Biochemist: The target is orotate phosphoribosyltransferase from Flavobacteriales, with this sequence: MNLSRTTDVIKFKASTVYNYLNNPINYESILADEISEFSMIDAKSFAIKIGSLPKISLEHKSNALERSTSLKSKNEKLSFVFNFIVSEIDESSCNIEINFKGEFSSMMQMMIKPPMNKFLDAISKKVISIDFSK

The starting binder is an antibody Fv: VH: QVQLVQSGAEVKKPGASVKVSCKASGYTFTKYVINWVRQAPGQGLEWIGWIFPYSGDTKYNEKFKGRVTMTRDTSISTAYMELSRLRSDDTAVYYCATLVNLATYLMDYWGQGTLVTVSS VL: DIQMTQSPSSLSASVGDRVTITCKASQNIKVALAWFQQKPGKAPKALIYSADTLQSGVPSRFSGSGSGTDFTLTISSLQPEDFATYYCQQNYGDQITFGQGTKLEIK

Predicted complex (target, then binder):
């Protein structure tokens, strides 16, 4: 299962946006309206609660050459990953491609897809309102 | 409380069709699939298929493809399973089952079962 | 389709015994396995999901283990109410399949 959104123009330099995404605690702000709980587990991992899903532990990773970050499920029984890819538009602007990839049975995909589409829509809109200079 | 209530027992002749209903309550009907499972007398459990009430999309066990149709009416939170061209080996108890926790992948709630008897 | 083979097909045991039921998948299903208990005239009841995780309200004498193709349900100290038929179920593939069942009779 693969879902994707590309944000509208973000009026911040691509490197500034990437640096913000490269700090795991900043995902609290990115996800704020869509989660009921956020807590750091360690320097690169945090836990969240989305709607009726059980609490999810995510491991943050980054690739500076690609200006991308990922949040991977630490639960091998519920395998998925979010990718955030920063693409430069010009010297002072960029956008973010937000990808969700998960390995699910067809039954589970049917039940996950509608709420996940709403979630991706919400965070792609939220992200363009963030003050990345903080 | 999550509850699935099925229609009553039916007696059919070979070649007929049967439509079993499953009325759901105590949860959001459209968020979770309804599975249909049957059990012939003295036999094991056999999965027939599922329906996702949000979209109406279905998945059928290949054994039943062409003879089974699953539908729903979201206005009354009810799922239906229709089996056509009945034969004597379709005699079974038919169950509907759902889950209300996506992390479990578990048929956690079952209807009471509907006995369908196919005899000449 | 992924076939699930249970063994034994039936067994008898005494109250207090340790009982082990096995389930083998025809291909790797990772941990996508559930265990169900069914008493005569009743719908199945979920015991274990994701191979090893106990469903809420199920007594702790029940446990599950395994991954890949080989899975085990264990009852550590058999009780009279544990008389039932037990089924494994895979939910890894697009076709859900059950094991053929294990009938547990208590002496």
């Amino acid at each position: 299962m693969n879902l994707s959104r590309t944000t509208d123009v973000i009026k911040f330099k691509a490197s500034t946006v990437y640096n913000y995404l490269n700090n795991p605690i900043n995902y609290e702000s990115i996800l704020a309206d869509e989660i009921s709980e956020f807590s750091m587990i360690d320097a690169k991992s945090f836990a969240i609660k989305i709607g009726s899903l059980p609490k999810i532990s995510l491991e943050h990773k980054s690739n500076a050459l690609e200006r991308s970050t990922s949040l991977k499920s630490k639960n091998e029984k519920l395998s998925f990953v979010f990718n955030f890819i920063v693409s430069e538009i010009d010297e002072s602007s960029c956008n973010i491609e937000i990808n969700f990839k998960g390995e699910f049975s067809s039954m589970m995909q049917m039940m996950i897809k509608p709420p996940m589409n709403k979630f991706l829509d919400a965070i792609s809109k939220k992200v363009i309102s963030i003050d990345f200079s903080k | 409380q999550v509850q699935l209530v099925q229609s009553g027992a039916e007696v059919k002749k070979p070649g007929a069709s049967v439509k079993v209903s499953c009325k759901a309550s105590g949860y959001t009907f459209t968020k979770y699939v309804i599975n249909w499972v049957r059990q012939a007398p003295g036999q094991g459990l056999e999965w027939i298929g599922w329906i996702f009430p949000y979209s109406g999309d279905t998945k059928y066990n290949e054994k039943f493809k062409g003879r089974v149709t699953m539908t729903r009416d979201t206005s009354i939170s009810t799922a239906y399973m229709e089996l056509s061209r009945l034969r004597s080996d379709d005699t079974a108890v038919y169950y509907c089952a759902t889950l209300v926790n996506l992390a479990t992948y578990l048929m956690d709630y079952w209807g009471q079962g509907t006995l369908v008897t196919v005899s000449s | 389709d992924i076939q699930m083979t249970q063994s034994p097909s039936s067994l008898s045991a005494s109250v207090g015994d340790r009982v082990t039921i096995t389930c083998k998948a025809s291909q790797n299903i990772k941990v996508a396995l559930a265990w169900f208990q069914q008493k005569p005239g009743k719908a199945p009841k979920a015991l274990i999901y994701s191979a090893d995780t106990l469903q809420s309200g199920v007594p702790s004498r029940f446990s599950g283990s395994g991954s890949g193709t080989d899975f085990t349900l264990t009852i550590s100290s058999l009780q009279p109410e544990d008389f039932a038929t037990y089924y494994c179920q895979q939910n890894y593939g697009d076709q859900i399949t059950f094991g053929q069942g294990t009938k547990l009779e208590i002496k």

How does it sit?

Structural biologist: Nothing here is measured in a lab; structures and outcomes alike are computed. I mark heavy-chain residues HC and light-chain residues LC, numbered sequentially along each chain. Unmarked residues are the target's.

The heavy-chain loops gather around a target helix bearing Met107, Met108, Met110, Met111 and Pro114, and CDR-H3 also reaches Leu53 and Pro54. LC Val31, LC Ser50, LC Asp52 and LC Thr53 surround Lys77 in a target loop. LC Lys30 forms a salt bridge with Glu103, and LC Asp94 hydrogen-bonds to Ser106.

Biochemist: Take the first trial. True or false: relative to the start, aspartate in place of HC Asn35 would favor binding.

Structural biologist: False; it is predicted to disfavor binding. This CDR-H1 asparagine only grazes target Met107. A charge may be costly so near a hydrophobic patch, but the variant has no reliable bound structure to confirm that.

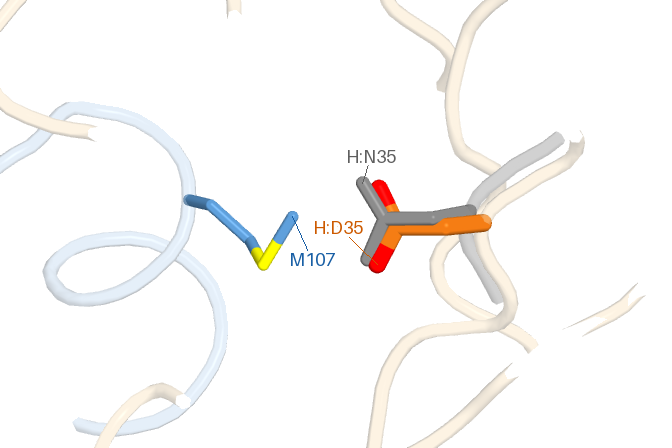
Aspartate in place of HC Asn35 beside target Met107, with the old side chain gray, the new one orange and the target blue. Here and below, any dashes link polar atoms that lie close in one sampled model; the text follows the consensus of the predictions, so the two can differ.

Biochemist: True or false: with lysine in place of HC Tyr54 and leucine in place of HC Tyr105, the antibody no longer binds as well.

Structural biologist: False; predicted binding is about the same. In CDR-H2, tyrosine's packing against target Pro114 dwindles to a light touch. In CDR-H3, leucine keeps the contact with Met108 and adds Met107. The effects may cancel, or both may be small. Neither replacement is kept.

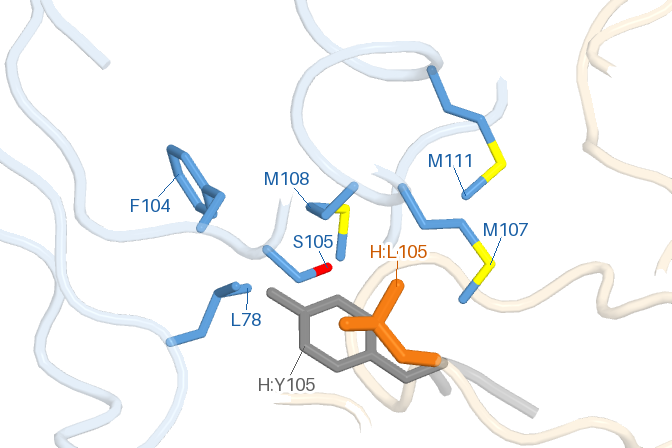
Leucine in place of HC Tyr105, with target Met107, Met108, Met111 and nearby residues.

Biochemist: Does methionine in place of HC Leu102 make a weaker binder?

Structural biologist: No, modelled binding is essentially unchanged. Either CDR-H3 side chain lies against target Leu53, Met108 and Met111, as suits hydrophobic residues of similar size. HC Tyr105 gains a hydrogen bond to Ser105 without evident benefit, and leucine stays.

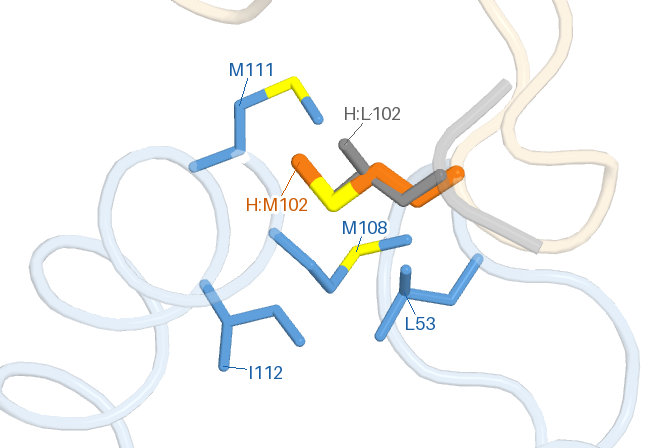
Methionine in place of HC Leu102, with target Leu53, Met108, Met111 and Ile112.

Biochemist: True or false: isoleucine in place of HC Val33, with tyrosine in place of LC Gly93, would favor binding.

Structural biologist: False; predicted binding is far worse than the start's. The CDR-H1 valine nestles against target Met107 and Met111, while the CDR-L3 glycine just brushes Ser105. Both replacements add bulk, so crowding is plausible, but the variant cannot be placed with confidence and neither is tried alone.

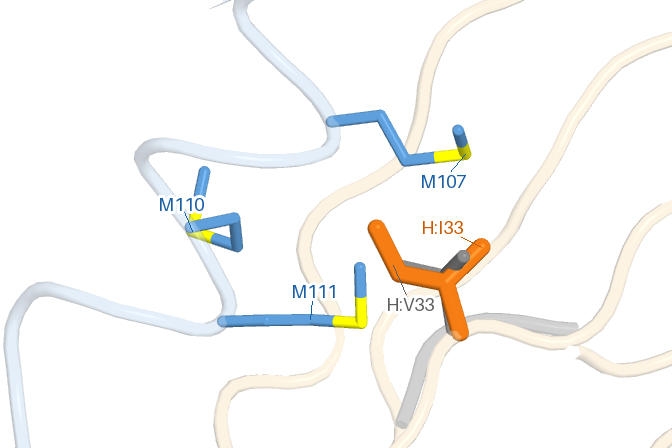
Isoleucine in place of HC Val33, with target Met107, Met110 and Met111.

Biochemist: True or false: with tryptophan in place of HC Phe52, phenylalanine in place of HC Tyr54 and glutamate in place of LC Tyr92, it no longer binds as well.

Structural biologist: True, it is expected to bind much less well. Originally HC Phe52 covers target Met110, Met111 and Pro114, HC Tyr54 also meets Pro114, and LC Tyr92 skims Ser105. The larger ring or the new charge might fit poorly, though the new arrangement is too uncertain to tell.

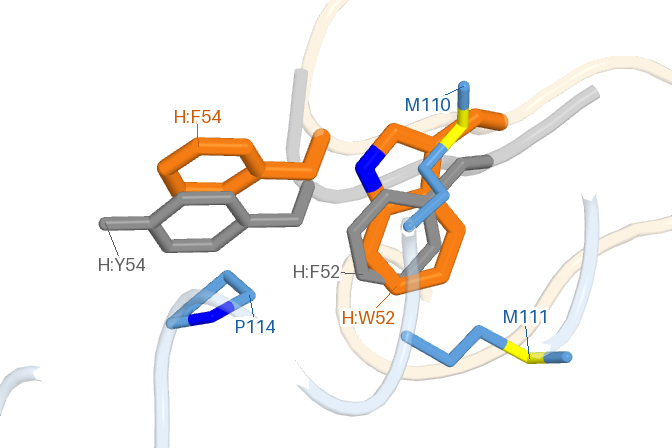
Tryptophan in place of HC Phe52 and phenylalanine in place of HC Tyr54, with target Met110, Met111 and Pro114.

Biochemist: Do glycine in place of HC Asn35 and phenylalanine in place of both HC Trp50 and HC Leu102 weaken binding?

Structural biologist: Yes, the prediction is weaker binding, with no dependable complex. In the start, HC Trp50 of CDR-H2 rests on target Met107 and Met110. Shrinking it and HC Asn35 could leave a hollow near Met107, while a rigid ring might crowd the leucine's site by Met108 and Met111.

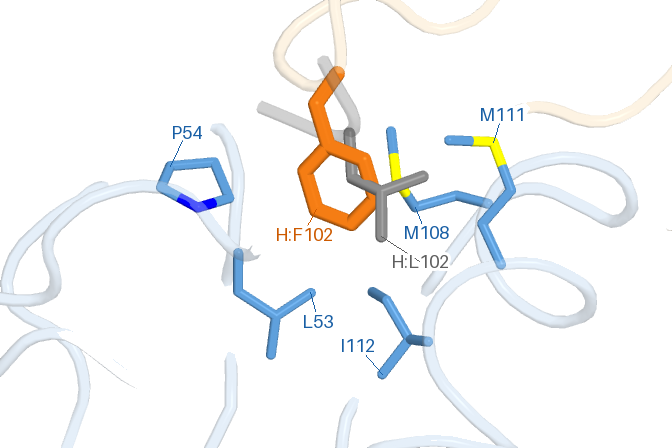
Phenylalanine in place of HC Leu102, with target Leu53, Pro54, Met108, Met111 and Ile112.

Biochemist: True or false: leucine in place of HC Val33, by itself, would favor binding.

Structural biologist: False; it is predicted to disfavor binding strongly. No convincing bound arrangement emerges, but I infer that the space against target Met107 and Met111 suits valine and little more. That also fits the earlier isoleucine trial: being hydrophobic does not guarantee the right shape.

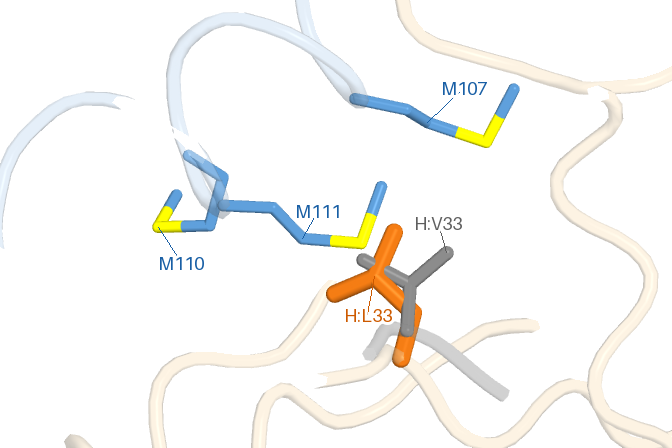
Leucine in place of HC Val33, with target Met107, Met110 and Met111.

Biochemist: True or false: with asparagine in place of both HC Tyr32 and LC Asp94, and aspartate in place of LC Ser50, it no longer binds as well.

Structural biologist: True, computed binding is far poorer. All three original residues engage the target: the tyrosine leans on Met111, the aspartate hydrogen-bonds to Ser106, and the serine meets Lys77 through packing and a backbone hydrogen bond. Without a trustworthy structure I cannot divide the blame. The start remains the best design so far.

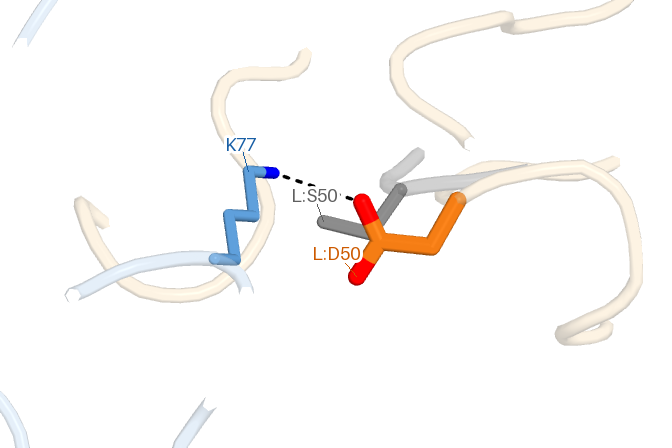
Aspartate in place of LC Ser50, with target Lys77.

Biochemist: Does aspartate in place of LC Thr53 make a weaker binder?

Structural biologist: No, a stronger one in the prediction. This CDR-L2 threonine hydrogen-bonds to target Lys77, whereas aspartate forms a salt bridge, joining that of LC Asp52. Extra negative charge beside the positive lysine probably explains the gain. The replacement is carried forward.

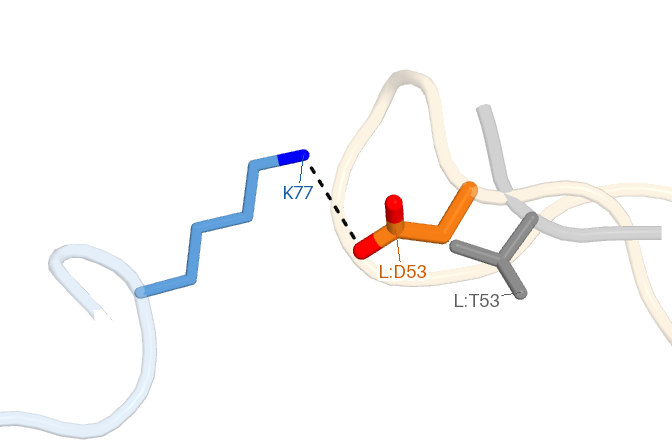
Aspartate in place of LC Thr53, with target Lys77.

Biochemist: True or false: relative to that design, phenylalanine in place of HC Tyr105 and tyrosine in place of LC Val31 would favor binding.

Structural biologist: True, as modelled, and both are kept. HC Tyr105 lies against target Met108; phenylalanine reaches Met111 and Ile112 too, although HC Leu102 loses Met108. Dropping the hydroxyl may let the ring settle into the hydrophobic patch. In CDR-L1, tyrosine contacts Lys77 as valine does, and it may also contribute.

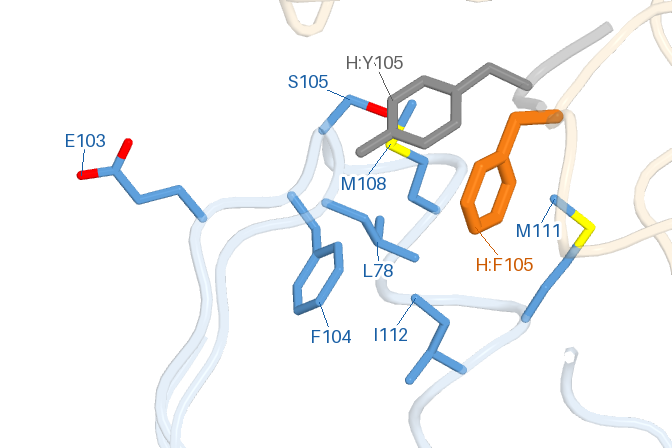
Phenylalanine in place of HC Tyr105, with target Met108, Met111, Ile112 and nearby residues.

Biochemist: True or false: with leucine in place of LC Asn91, it no longer binds as well as the best design so far.

Structural biologist: False; it is predicted to bind about as well. This CDR-L3 asparagine brushes target Ser105 and Met108. Leucine adds Met107, but all its contacts remain glancing, apparently too slight to matter. It is not adopted.

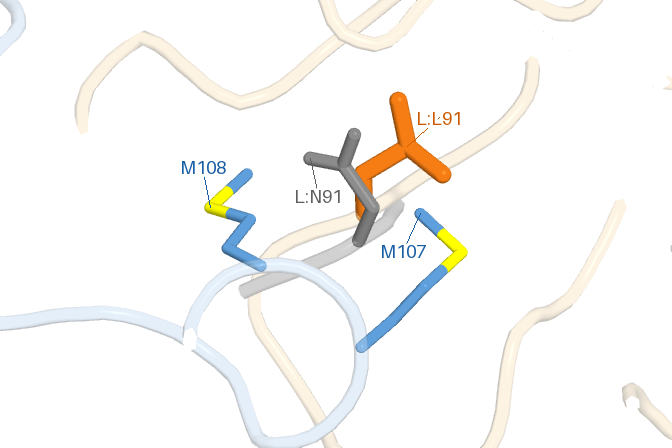
Leucine in place of LC Asn91, with target Met107 and Met108.

Biochemist: Do tryptophan in place of HC Phe52 and threonine in place of LC Asp94 weaken binding?

Structural biologist: Yes, predicted binding is far weaker. Tryptophan retains target Met110 and Met111 but loses Pro114, and HC Asp57 comes off Met110. Threonine gives up aspartate's hydrogen bonding to Ser106. Disturbed packing, lost polar contacts or both could be responsible, and the pair is dropped.

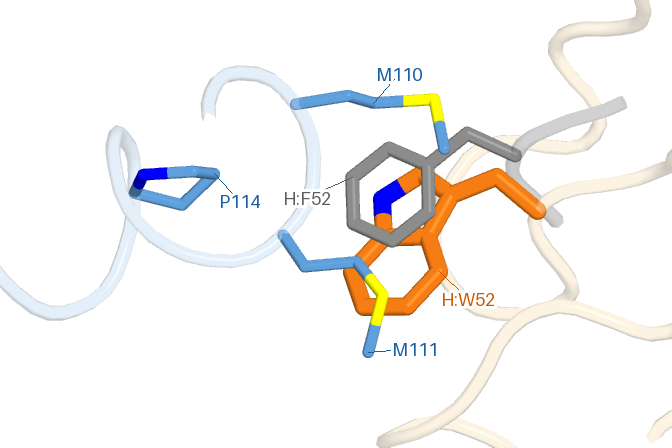
Tryptophan in place of HC Phe52, with target Met110, Met111 and Pro114.

Biochemist: True or false: aspartate in place of HC Lys31, threonine in place of HC Asn101 and histidine in place of LC Asn91 would favor binding.

Structural biologist: True, according to the prediction, and all three are carried forward. Where asparagine makes only faint contact, histidine presses against target Met107 and Met108 and gains a backbone hydrogen bond with Ser105. Its polar ring may suit that mixed surface. HC Lys31 grazes Ser52 and Met111, its replacement only Met111, and neither residue at HC 101 holds a steady contact. Histidine looks the likeliest contributor, but this trial does not isolate it.

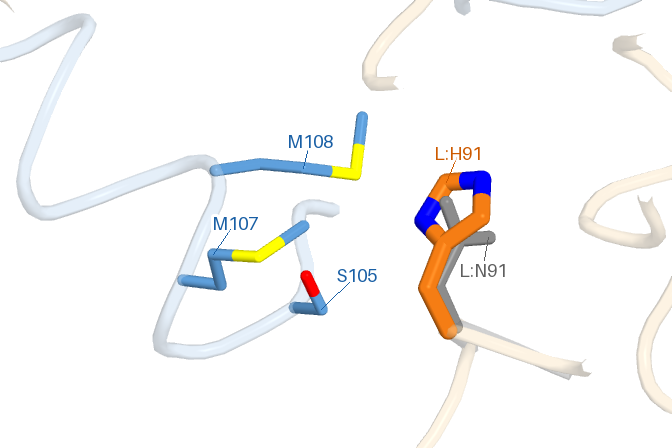
Histidine in place of LC Asn91, with target Ser105, Met107 and Met108.

Biochemist: True or false: with leucine in place of both HC Phe52 and LC His91, it no longer binds as well.

Structural biologist: True, it is expected to bind less well, so neither is kept. HC Leu52 holds target Met110 but loses Met111 and Pro114. LC Leu91 loses the Ser105 hydrogen bond and merely skims Met107 and Met108. LC Asp94 gains a hydrogen bond to the Ser106 backbone, seemingly too little to compensate.

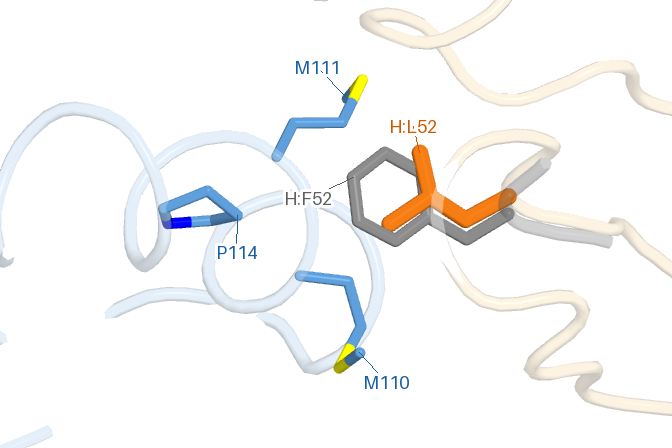
Leucine in place of HC Phe52, with target Met110, Met111 and Pro114.

Biochemist: Do phenylalanine in place of HC Trp50, glycine in place of HC Ser55 and aspartate in place of HC Leu99 make a weaker binder?

Structural biologist: Yes, much weaker as computed, and the antibody shifts on the target. Phenylalanine still meets Met107 and Met110, glycine loses serine's faint touch on Met110, and aspartate scarcely reaches Met111, where leucine sits snugly. HC Tyr32, HC Val33 and HC Phe52 lose methionine contacts, while contacts form elsewhere with Pro115, Met107 and Ser105. A charge beside Met111 is a plausible cause, though not separable from the other replacements. None is retained.

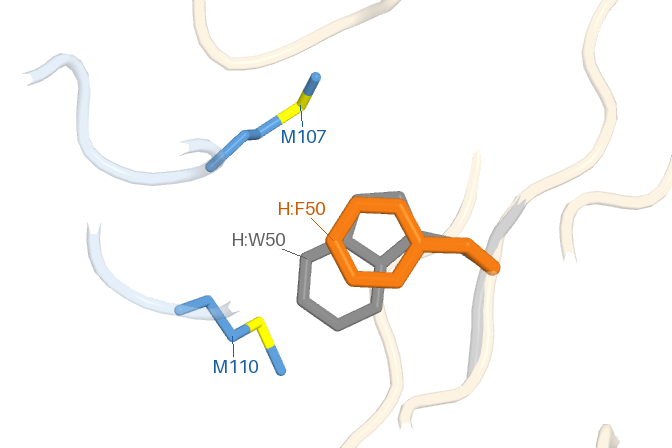
Phenylalanine in place of HC Trp50, with target Met107 and Met110 and the old binder overlaid on the new pose.

Biochemist: True or false: leucine in place of both HC Tyr32 and HC Phe52, with aspartate in place of HC Asn35, would favor binding.

Structural biologist: False; predicted binding falls sharply, and the set is discarded. HC Leu32 hardly reaches target Met111, HC Leu52 keeps only Met110, and aspartate loses the slight contact with Met107. CDR-H3 reshuffles its contacts: HC Val100 picks up Met111, for instance, while HC Leu99 and HC Leu102 release it. I suspect the enclosure around Met111 loosens, and the aspartate is already unfavorable alone in the first trial.

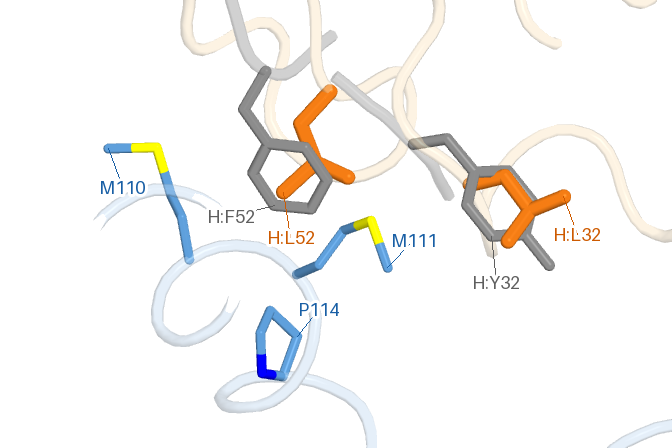
Leucine in place of both HC Phe52 and HC Tyr32, with target Met110, Met111 and Pro114.

Biochemist: True or false: with valine in place of HC Ile34 and asparagine in place of HC Asp57, it no longer binds as well.

Structural biologist: False; modelled binding is about equal. Neither residue at HC 34 steadily contacts the target, and asparagine lies against Met110 as aspartate does, suggesting that this contact needs no charge. The best design so far stands.

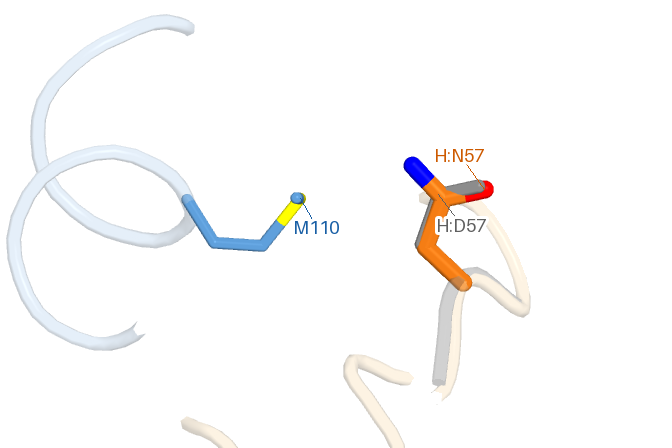
Asparagine in place of HC Asp57, with target Met110.

Biochemist: Which design comes out best overall?

Structural biologist: This one: VH: QVQLVQSGAEVKKPGASVKVSCKASGYTFTDYVINWVRQAPGQGLEWIGWIFPYSGDTKYNEKFKGRVTMTRDTSISTAYMELSRLRSDDTAVYYCATLVTLATFLMDYWGQGTLVTVSS VL: DIQMTQSPSSLSASVGDRVTITCKASQNIKYALAWFQQKPGKAPKALIYSADDLQSGVPSRFSGSGSGTDFTLTISSLQPEDFATYYCQQHYGDQITFGQGTKLEIK

Its replacements are HC Asp31, HC Thr101, HC Phe105, LC Tyr31, LC Asp53 and LC His91. It is predicted to bind far better than the start, with a confidently modelled interface.

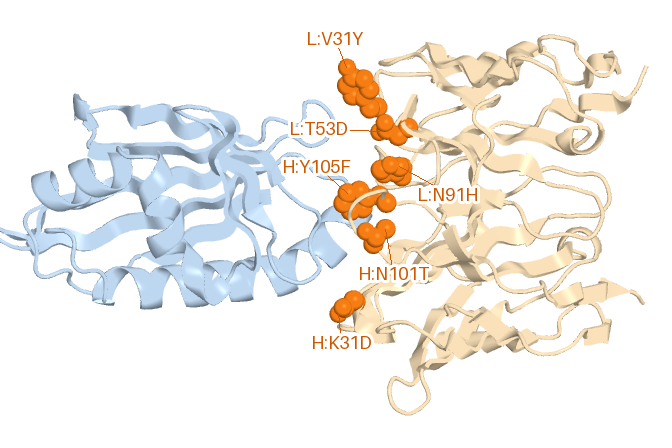
The whole final complex, with the target pale blue, the binder pale orange and side chains that differ from the start as orange spheres.

Biochemist: So what does this target want from a binder?

Structural biologist: The predictions favor a closely fitted hydrophobic cover for its methionine-rich helix: compact valine at HC 33, leucine at HC 99, leucine or methionine at HC 102, and the rings of HC Tyr32, HC Trp50, HC Phe52 and HC Phe105. Alongside, they favor acidic LC 52 and LC 53 facing target Lys77, with LC Tyr31 against it. The best design also pairs LC Lys30 with Glu103, LC Asp94 with Ser106, and LC His91 with Ser105 and the nearby methionines.

They disfavor extra bulk at HC 33 and aspartate at HC 35. More tentatively, because those replacements come only in combinations, they argue against resizing HC Phe52, putting charge at HC 99, or giving up the ring at HC 32 or the aspartate at LC 94.